Nanobody variants against an HTH marR-type domain-containing protein

The target was an HTH marR-type domain-containing protein from Planctomycetota.

Target sequence: MIASGTGISIEDLAHRLIETVAQLGVPMPRVRRRHGDLKEDEFLTLSILYQHETLIVGDIQRQLGVLPAQMSRIIRSLEDRVQPLIACRINPQDKRKIDVVLTPAGVQAHQDHQAGRVQAVAGLLSRLPEEDIDDLQRLLEKVHELIIAHV

Starting nanobody, numbered sequentially along the chain: EVQLVESGGGLVQPGGSLRLSCAASGRIVSLAMMAWFRQAPGQEREFVAGIDQEYDLELYADSVRGRFTNSRDNSKNTLYLQMNSLRAEDTAVYYCAASDSGSDDDDDFEDDFQYWGQGTLVTVSS

Backbone model:
């Protein structure tokens, strides 16, 4: 916390939080993406599906906040693979809608990518003093509770 | 108020190819999906392939995946179905269908497609 007696505005703190979280997701500029690595929007799509089992395309699009053309490109990228990571099918309740589900390969790809991300962040967090790690855990739990209550 | 006209059916030998066309006219701006269905004698009508209008995503029944290809010409409001590697079990009357993007009524399970063409016969026979 940057509390030197002047305090930091909630708006400034929110800006710093958003910026810091975004930086955790950015690979090093010189690190080349390995063949077959997931792009961020692809990983987020798999993550949403991992949490919800089956969603229609429109729900995924709204959660990602992307345009329809971008959503289409993400879906094609995940489906047009030697081992597709998702499958699209007509919704049995409303044939005007498209269901998206993870394939077994998609579940595995999500888990592998998430494990890699966790390892990278854990490496950064291990440089913090234990007191700071404890504070971070406490604050993350509080923020998570606020997010869930907003729903 | 939407009219669908199929064409391109015919007789073809196993392993052959056909291309079906479905021209749409009328109040087409409200369509959510265009699709192909087929019905063989003594069987229920089944979904074959479709294209979602909002995302331009292609859908295929497992039985035709890899052999049939959807495409759409937006300037002519025409849906195409390229059928390759045809088999005897593909013999059916093929129907073009379209769904309206109107209010979402989940209680109407019988017919999610409001507009249907007359059908075009595809016969795969040696």
């Amino acid at each position: 916390m940057i509390a030197s007696g002047t305090g930091i505005s909630i708006e400034d703190l929110a800006h710093r939080l958003i910026e810091t979280v975004a930086q955790l997701g950015v690979p090093m500029p010189r690190v080349r993406r390995r063949h077959g690595d997931l792009k961020e929007d692809e990983f987020l799509t798999l993550s949403i599906l991992y949490q919800h089992e089956t969603l229609i395309v429109g729900d995924i699009q709204r959660q990602l906040g992307v345009l329809p053309a971008q959503m289409s490109r993400i879906i094609r990228s995940l489906e047009d693979r030697v081992q597709p990571l998702i499958a699209c099918r007509i919704n049995p309740q409303d044939k005007r809608k498209i269901d998206v589900v993870l394939t077994p390969a998609g579940v595995q790809a999500h888990q592998d990518h998430q494990a890699g991300r966790v390892q990278a962040v854990a490496g950064l967090l291990s440089r913090l003093p234990e007191e700071d790690i404890d504070d971070l855990q406490r604050l993350l739990e509080k923020v998570h509770e606020l997010i869930i209550a907003h729903v | 108020e939407v009219q669908l006209v199929e064409s391109g059916g015919g007789l073809v030998q196993p392993g052959g190819s056909l291309r079906l066309s479905c021209a749409a006219s009328g109040r087409i701006v409200s369509l959510a999906m265009m699709a192909w269905f087929r019905q063989a004698p003594g069987q229920e009508r089944e979904f074959v392939a479709g294209i979602d209008q909002e995302y331009d995503l292609e859908l295929y029944a497992d039985s035709v995946r890899g052999r049939f290809t959807n495409s759409r010409d937006n300037s002519k409001n025409t849906l195409y179905l390229q059928m390759n590697s045809l088999r005897a079990e593909d013999t059916a009357v093929y129907y073009c269908a379209a769904s309206d993007s109107g209010s979402d009524d989940d209680d109407d399970f019988e017919d999610d497609f409001q507009y249907w063409g007359q059908g075009t016969l595809v016969t795969v026979s040696s």

All structures and binding outcomes here are computed predictions, with no experimental affinity measurements behind them.

Variant 1. With the starting nanobody as the reference, we begin in CDR2 with L57Y. The leucine lay against V57, S72, I75 and I98 of the target, a mostly nonpolar patch where helices meet a strand. Predicted affinity was lower, and the reference stayed. The complex could not be modelled with confidence, so the tyrosine's contacts are unknown, but its large ring may have been too much for the space.

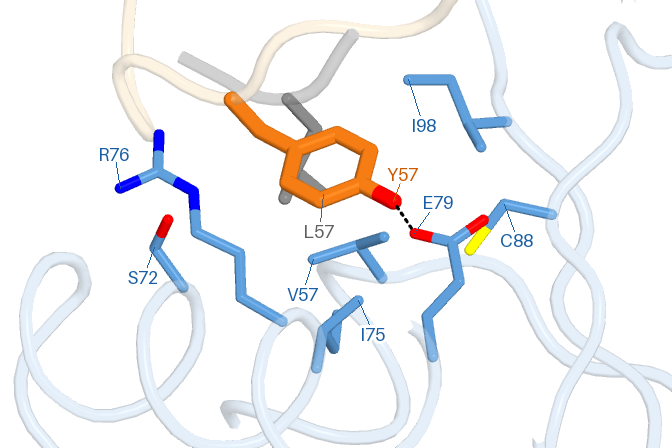
L57Y beside target V57, S72, I75 and I98, with the old side chain in gray, the new one in orange and the target's residues in blue. The close-ups each come from a single predicted structure, whose polar contacts are dashed; only those that persist from model to model count as bonds in the text.

Variant 2. E110N and D111A removed neighboring negative charges from CDR3, neither of which had a consistent contact with the target. Computed binding went up, and this became the reference. The new residues made no consistent contact either, but the binder's D106 no longer sat near the like charge of target D94. A less acidic loop may have eased repulsion, although we cannot say which replacement mattered.

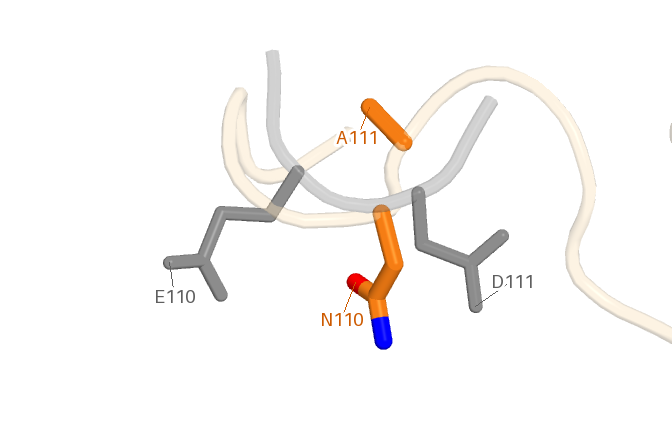
E110N and D111A, with no target residue near enough to be drawn.

Variant 3. Here L57Y was paired with E54Q, also in CDR2. The glutamate only grazed target Q61 and P68, while the leucine occupied the patch around target V57 and I75. The modelled interface deteriorated sharply, and both replacements were dropped. No reliable pose emerged. Tyrosine had already been unfavorable alone, making it the likelier cause, but a contribution from E54Q cannot be excluded.

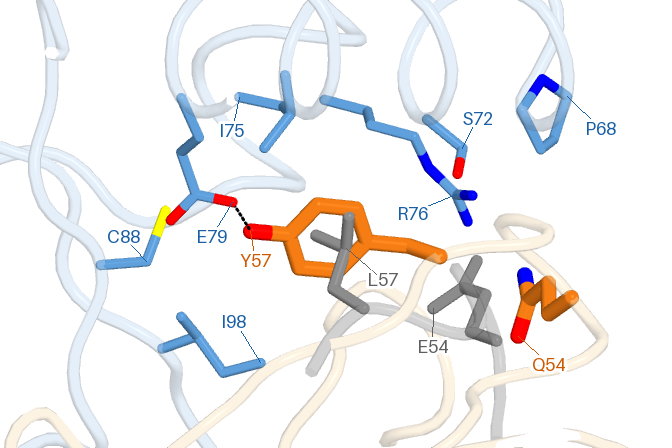
L57Y and E54Q, shown with target P68, S72, I75 and I98.

Variant 4. D112Q replaced a CDR3 aspartate that rested against target D94 and K95 and hydrogen-bonded to the K95 backbone, while lying near the negative charge of D94. This was computed to be unfavorable and was not kept. The pose became uncertain. The short carboxylate's fit beside the lysine was probably worth more than any relief from repulsion, so removing CDR3 charge did not help everywhere.

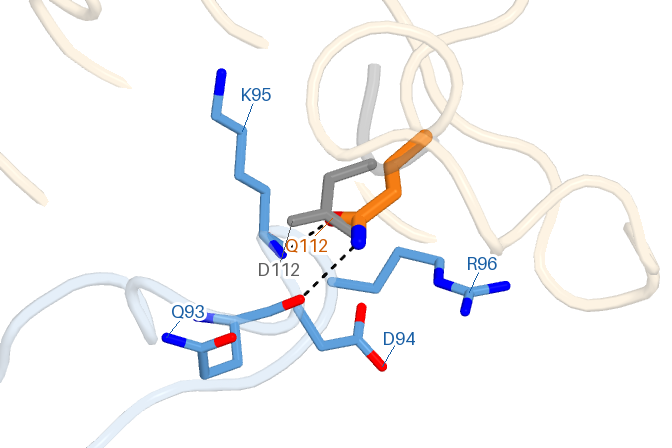
D112Q next to target Q93, D94, K95 and R96.

Variant 5. This variant combined L57I in CDR2 with S99Y in CDR3. The leucine touched target V57, S72, I75 and I98, and the serine leaned on target R96. Predicted affinity was higher, giving us a new reference. The isoleucine exchanged target S72 for C88 and kept the other contacts. The tyrosine lay against R96 and hydrogen-bonded to its backbone, and the binder's framework F37 reached target K95. A better aliphatic fit, a firmer hold on the target loop, or both could explain the gain.

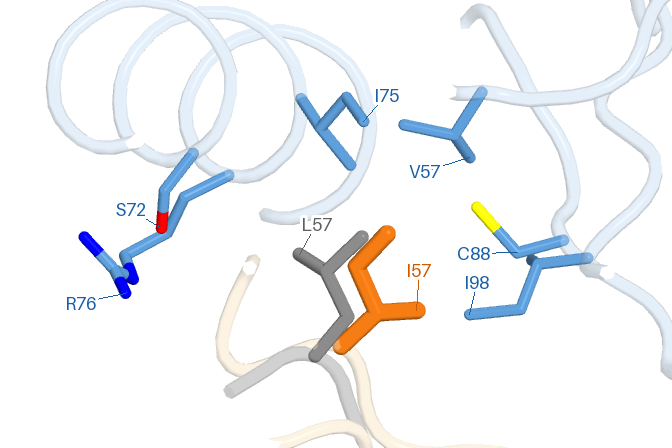
L57I among target V57, S72, I75, C88 and I98.

Variant 6. Y55F and L59I were both in CDR2. The tyrosine lay across target V57, Q61, P68 and M71, hydrogen-bonding to Q61 and, through backbone, to S72. The leucine covered target C88, R89 and I98. Computed binding went down, so the reference stood. Phenylalanine kept the packing and the backbone bond but lost the bond to Q61. Isoleucine traded target C88 for I90, which the binder's M33 also reached. The missing hydroxyl is a plausible cause, but the changed fit at binder position 59 could also have contributed.

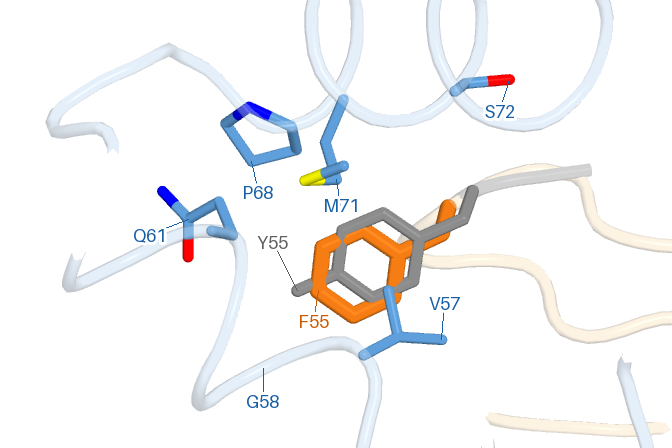
Y55F against target V57, Q61, P68, M71 and S72.

Variant 7. D105T replaced a CDR3 aspartate that only brushed target R96. Predicted affinity was essentially unchanged, and the replacement was not adopted. The threonine had no lasting contact, and the binder's E54 no longer rested on target P68. Apparently neither that packing nor the aspartate's charge contributed much.

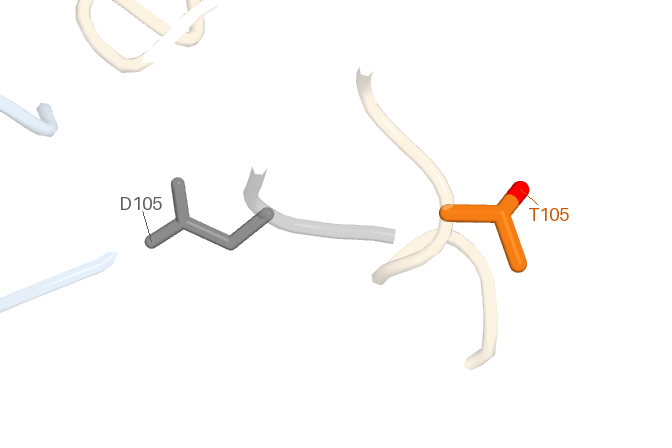
D105T with the old binder superimposed on the new pose and no target residue within drawing range.

Variant 8. I57Q in CDR2 came with S103R in CDR3. The isoleucine nestled among target V57, I75, C88 and I98, and the serine hydrogen-bonded to target R96. The pair was computed to be strongly unfavorable and was discarded. There was no dependable pose to inspect. Glutamine would put a polar amide into a nonpolar patch, and arginine would bring a positive charge toward R96, so either could have been responsible.

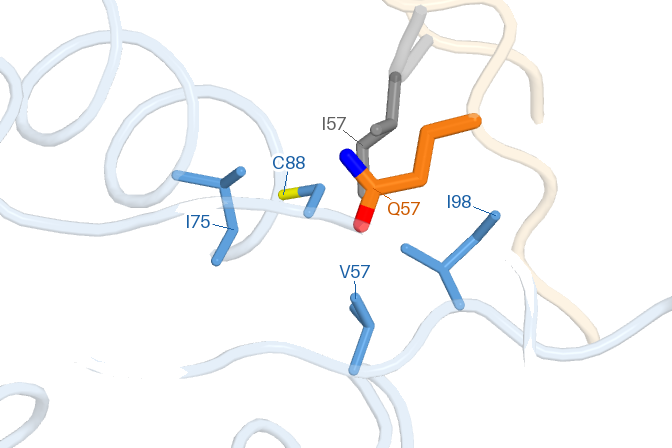
I57Q with target V57, I75, C88 and I98.

Variant 9. Next came Y55V in CDR2 and D105V in CDR3. The tyrosine spanned the target helices and bonded to Q61 and S72, whereas the aspartate scarcely reached target R96. Computed binding went down steeply, and the reference remained. The binder could not be placed with confidence. Since D105 had tolerated threonine, which resembles valine in shape, the likelier cause was losing the tyrosine's broad ring and hydroxyl.

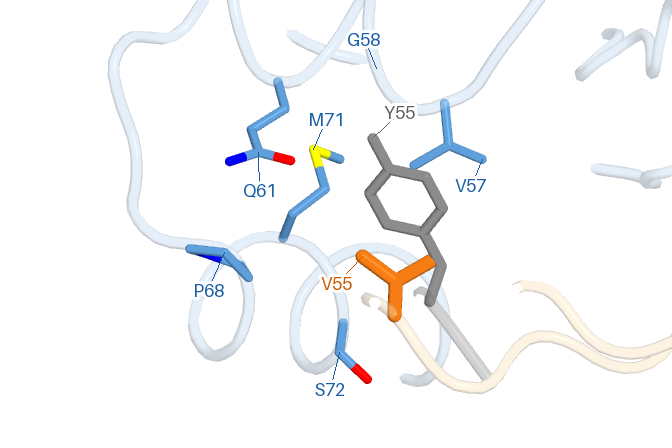
Y55V facing target V57, Q61, P68, M71 and S72.

Variant 10. D107L and F109N changed the middle of CDR3, where the aspartate had no regular target contact and the phenylalanine grazed target Q93. The modelled interface was about as good as before, and neither replacement was retained. The leucine found no partner, and the asparagine only skimmed target Q93 and D94. These side chains were probably too peripheral for their chemistry to matter much.

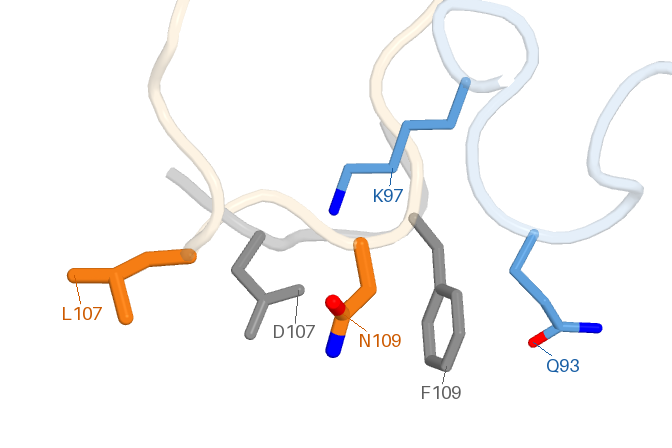
F109N and D107L, with target Q93 and K97.

Variant 11. E54A and Y55A shortened adjacent CDR2 side chains. The glutamate rested on target P68, and the tyrosine covered target V57, Q61, P68 and M71. Predicted affinity was much lower, and we stayed with the reference. No trustworthy pose was obtained. The glutamate's packing had disappeared without evident cost in variant 7, which again points toward the tyrosine, though it was not replaced alone.

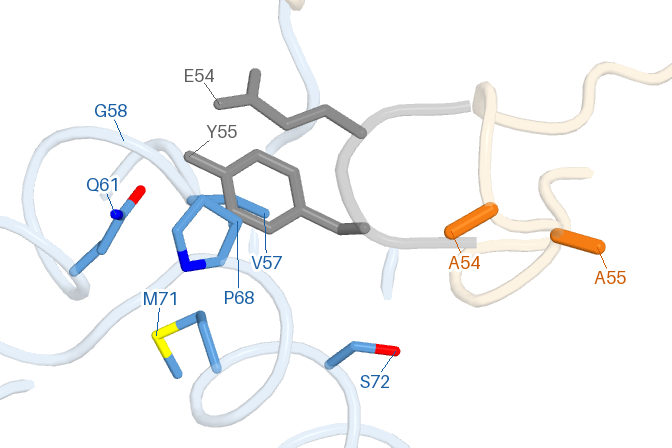
Y55A and E54A superimposed on the earlier design's pose, beside target V57, Q61, P68 and M71.

Variant 12. Y99I replaced the CDR3 tyrosine that lay on target R96 and hydrogen-bonded to its backbone. The modelled interface improved greatly, and this variant became the reference. Isoleucine gave up the hydrogen bond but packed against both K95 and R96 of the target. In CDR1, the binder's A32 now met target R96, and its M33 met target I90 and I98, while the contacts of binder F37 with K95 and binder E54 with P68 disappeared. Lysine and arginine have long hydrocarbon stems, and a compact nonpolar side chain may have fitted against these while letting CDR1 settle closer.

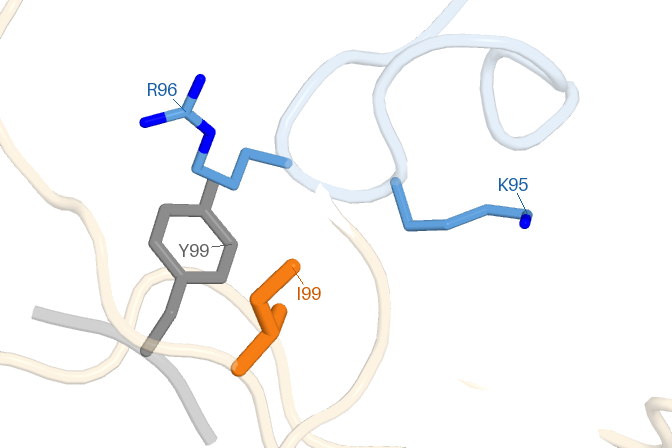
Y99I against target K95 and R96.

Variant 13. G102S and F109G were both in CDR3. The glycine lightly touched target R96, and the phenylalanine had no persistent contact in this reference. Computed binding held about level, so the reference was kept. The serine still only grazed R96, the new glycine brushed target Q93 and D94, and binder A111 gained a backbone-to-backbone hydrogen bond with Q93. As in variant 10, the ring at binder position 109 appeared dispensable.

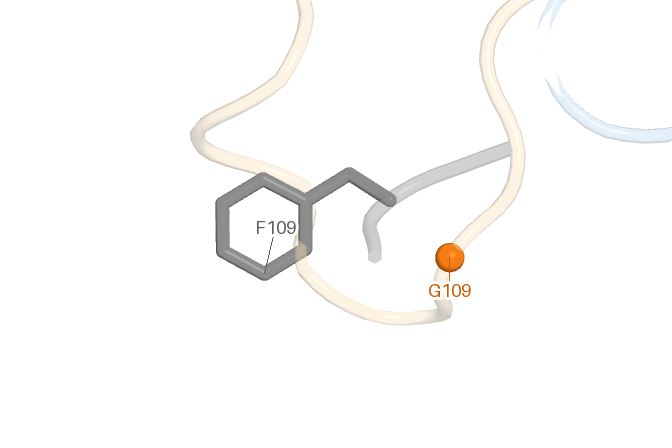
F109G, with no target residue close enough to appear.

Variant 14. D100E and A111S added a little length or polarity in CDR3. The aspartate just reached target R96, while the alanine packed against it and shared a backbone-to-backbone hydrogen bond with target K95. The pair was computed to be roughly neutral and was not carried forward. The glutamate remained marginal. The serine kept the K95 bond but leaned on target D94 instead of R96, and binder S101 lost its backbone bond to R96. This edge of the interface seemed able to absorb small rearrangements.

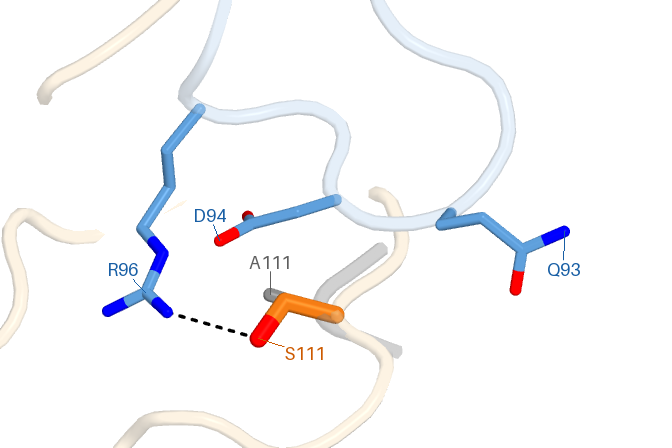
A111S near target Q93, D94 and R96.

Variant 15. D107T and N110D moved a negative charge along CDR3. The aspartate had no stable contact, and the asparagine grazed target Q93. Predicted affinity stayed much the same, as did the reference. The threonine remained unengaged, while the new aspartate formed a backbone-to-backbone hydrogen bond with Q93. That bond brought no evident gain, perhaps because exposed backbone can bond to water just as well.

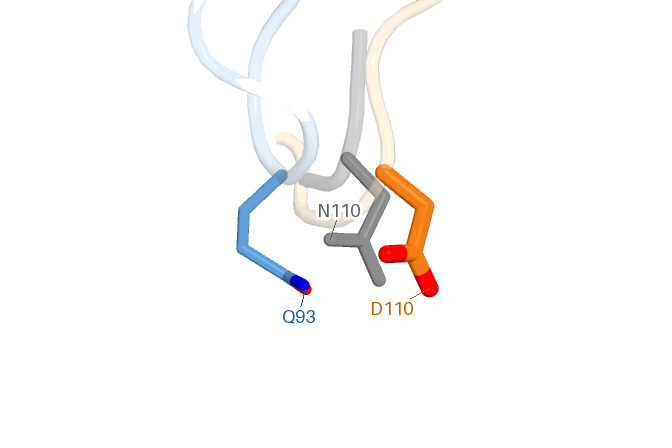
N110D beside target Q93.

Variant 16. N110D was now paired with Q114E, making CDR3 more acidic. The asparagine brushed target Q93, and the glutamine had no consistent contact. Computed binding hardly moved, and neither replacement was taken up. The aspartate only grazed Q93, the glutamate found no partner, and binder A111 gained a backbone bond with Q93. This tolerance of added charge suggests that overall acidity alone did not explain variant 2.

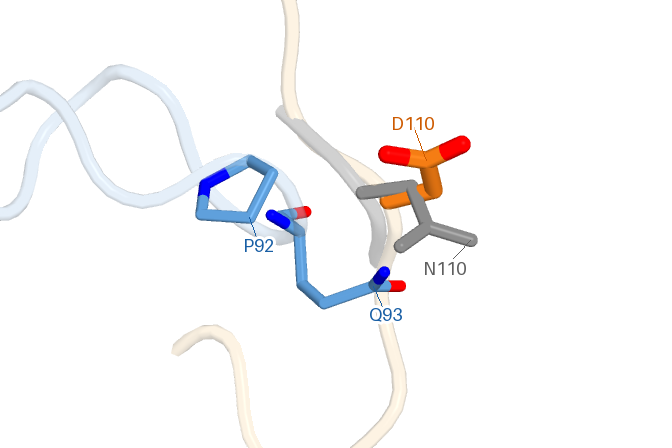
N110D with target P92 and Q93.

Variant 17. E58P in CDR2 was combined with S101A in CDR3. The glutamate was in slight contact with target E79, and the serine made a backbone hydrogen bond to target R96. The modelled interface neither improved nor deteriorated appreciably, leaving the reference in place. Proline made no lasting contact, and alanine preserved the bond to R96, which evidently did not need the serine hydroxyl.

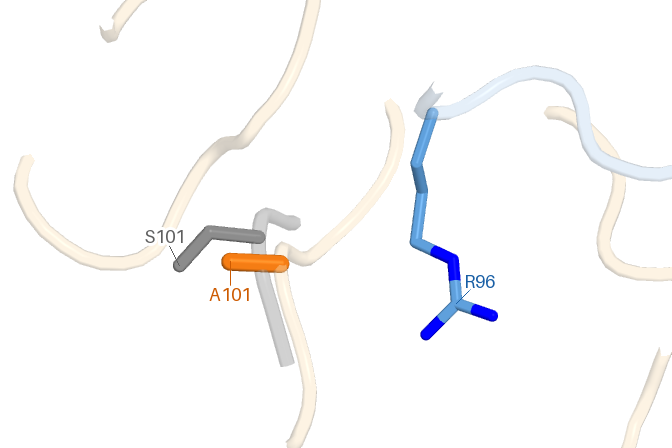
S101A next to target R96.

Variant 18. L59F replaced the CDR2 leucine lying on the target's strand residues C88, R89, I90 and I98. Predicted affinity was far lower, and the replacement was rejected. The pose could no longer be predicted reliably. Phenylalanine is also hydrophobic, so the problem was probably shape, with a rigid ring failing to fit where leucine had.

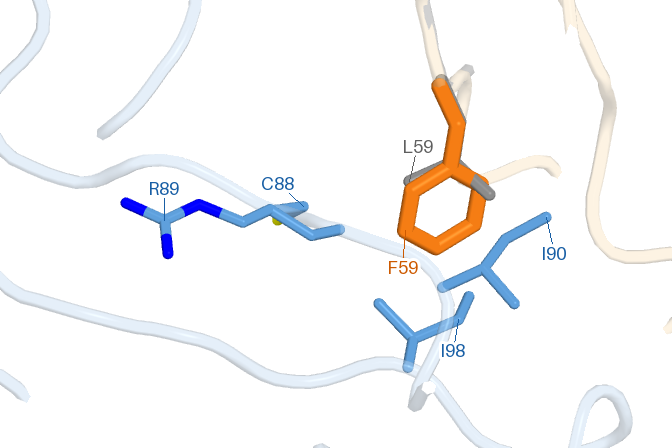
L59F superimposed on the earlier design's pose, with target C88, R89, I90 and I98.

The best design overall was variant 12, which carried L57I, S99I, E110N and D111A relative to the start. Its predicted affinity was much higher than that of the starting nanobody, and its interface was modelled with confidence.

Final sequence: EVQLVESGGGLVQPGGSLRLSCAASGRIVSLAMMAWFRQAPGQEREFVAGIDQEYDIELYADSVRGRFTNSRDNSKNTLYLQMNSLRAEDTAVYYCAAIDSGSDDDDDFNADFQYWGQGTLVTVSS

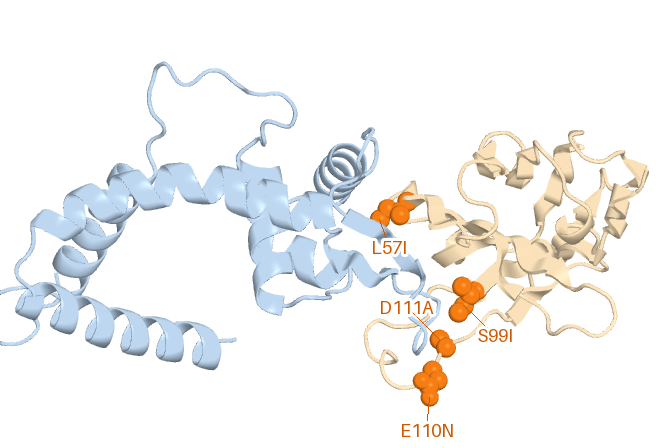
The whole final complex, with the target in pale blue, the binder in pale orange and the side chains that differ from the start as orange spheres.

So what does this target want from a binder? In CDR2, the predictions favored tyrosine at position 55, with its ring across target V57, Q61, P68 and M71 and a hydrogen bond to Q61. They favored a medium-sized aliphatic residue at binder position 57, against target V57, I75, C88 and I98, and leucine at binder position 59, on the target strands. The binder's M33, F47, D52 and F113 completed the packing around target I90 and I98, although they were never varied.

At the target loop, the predictions favored isoleucine at binder position 99, against K95 and R96, and aspartate at binder position 112, which formed a salt bridge with K95 in the final model. Binder positions 101 and 111 supplied backbone hydrogen bonds and accepted either alanine or serine, while positions 105, 107, 109 and 110 tolerated varied chemistry. The predictions argued against aromatic rings at binder positions 57 and 59 and against replacing binder D112 with glutamine. Less certainly, because these came with other replacements, they also argued against trimming binder Y55, making position 57 polar, or placing arginine at position 103 beside target R96.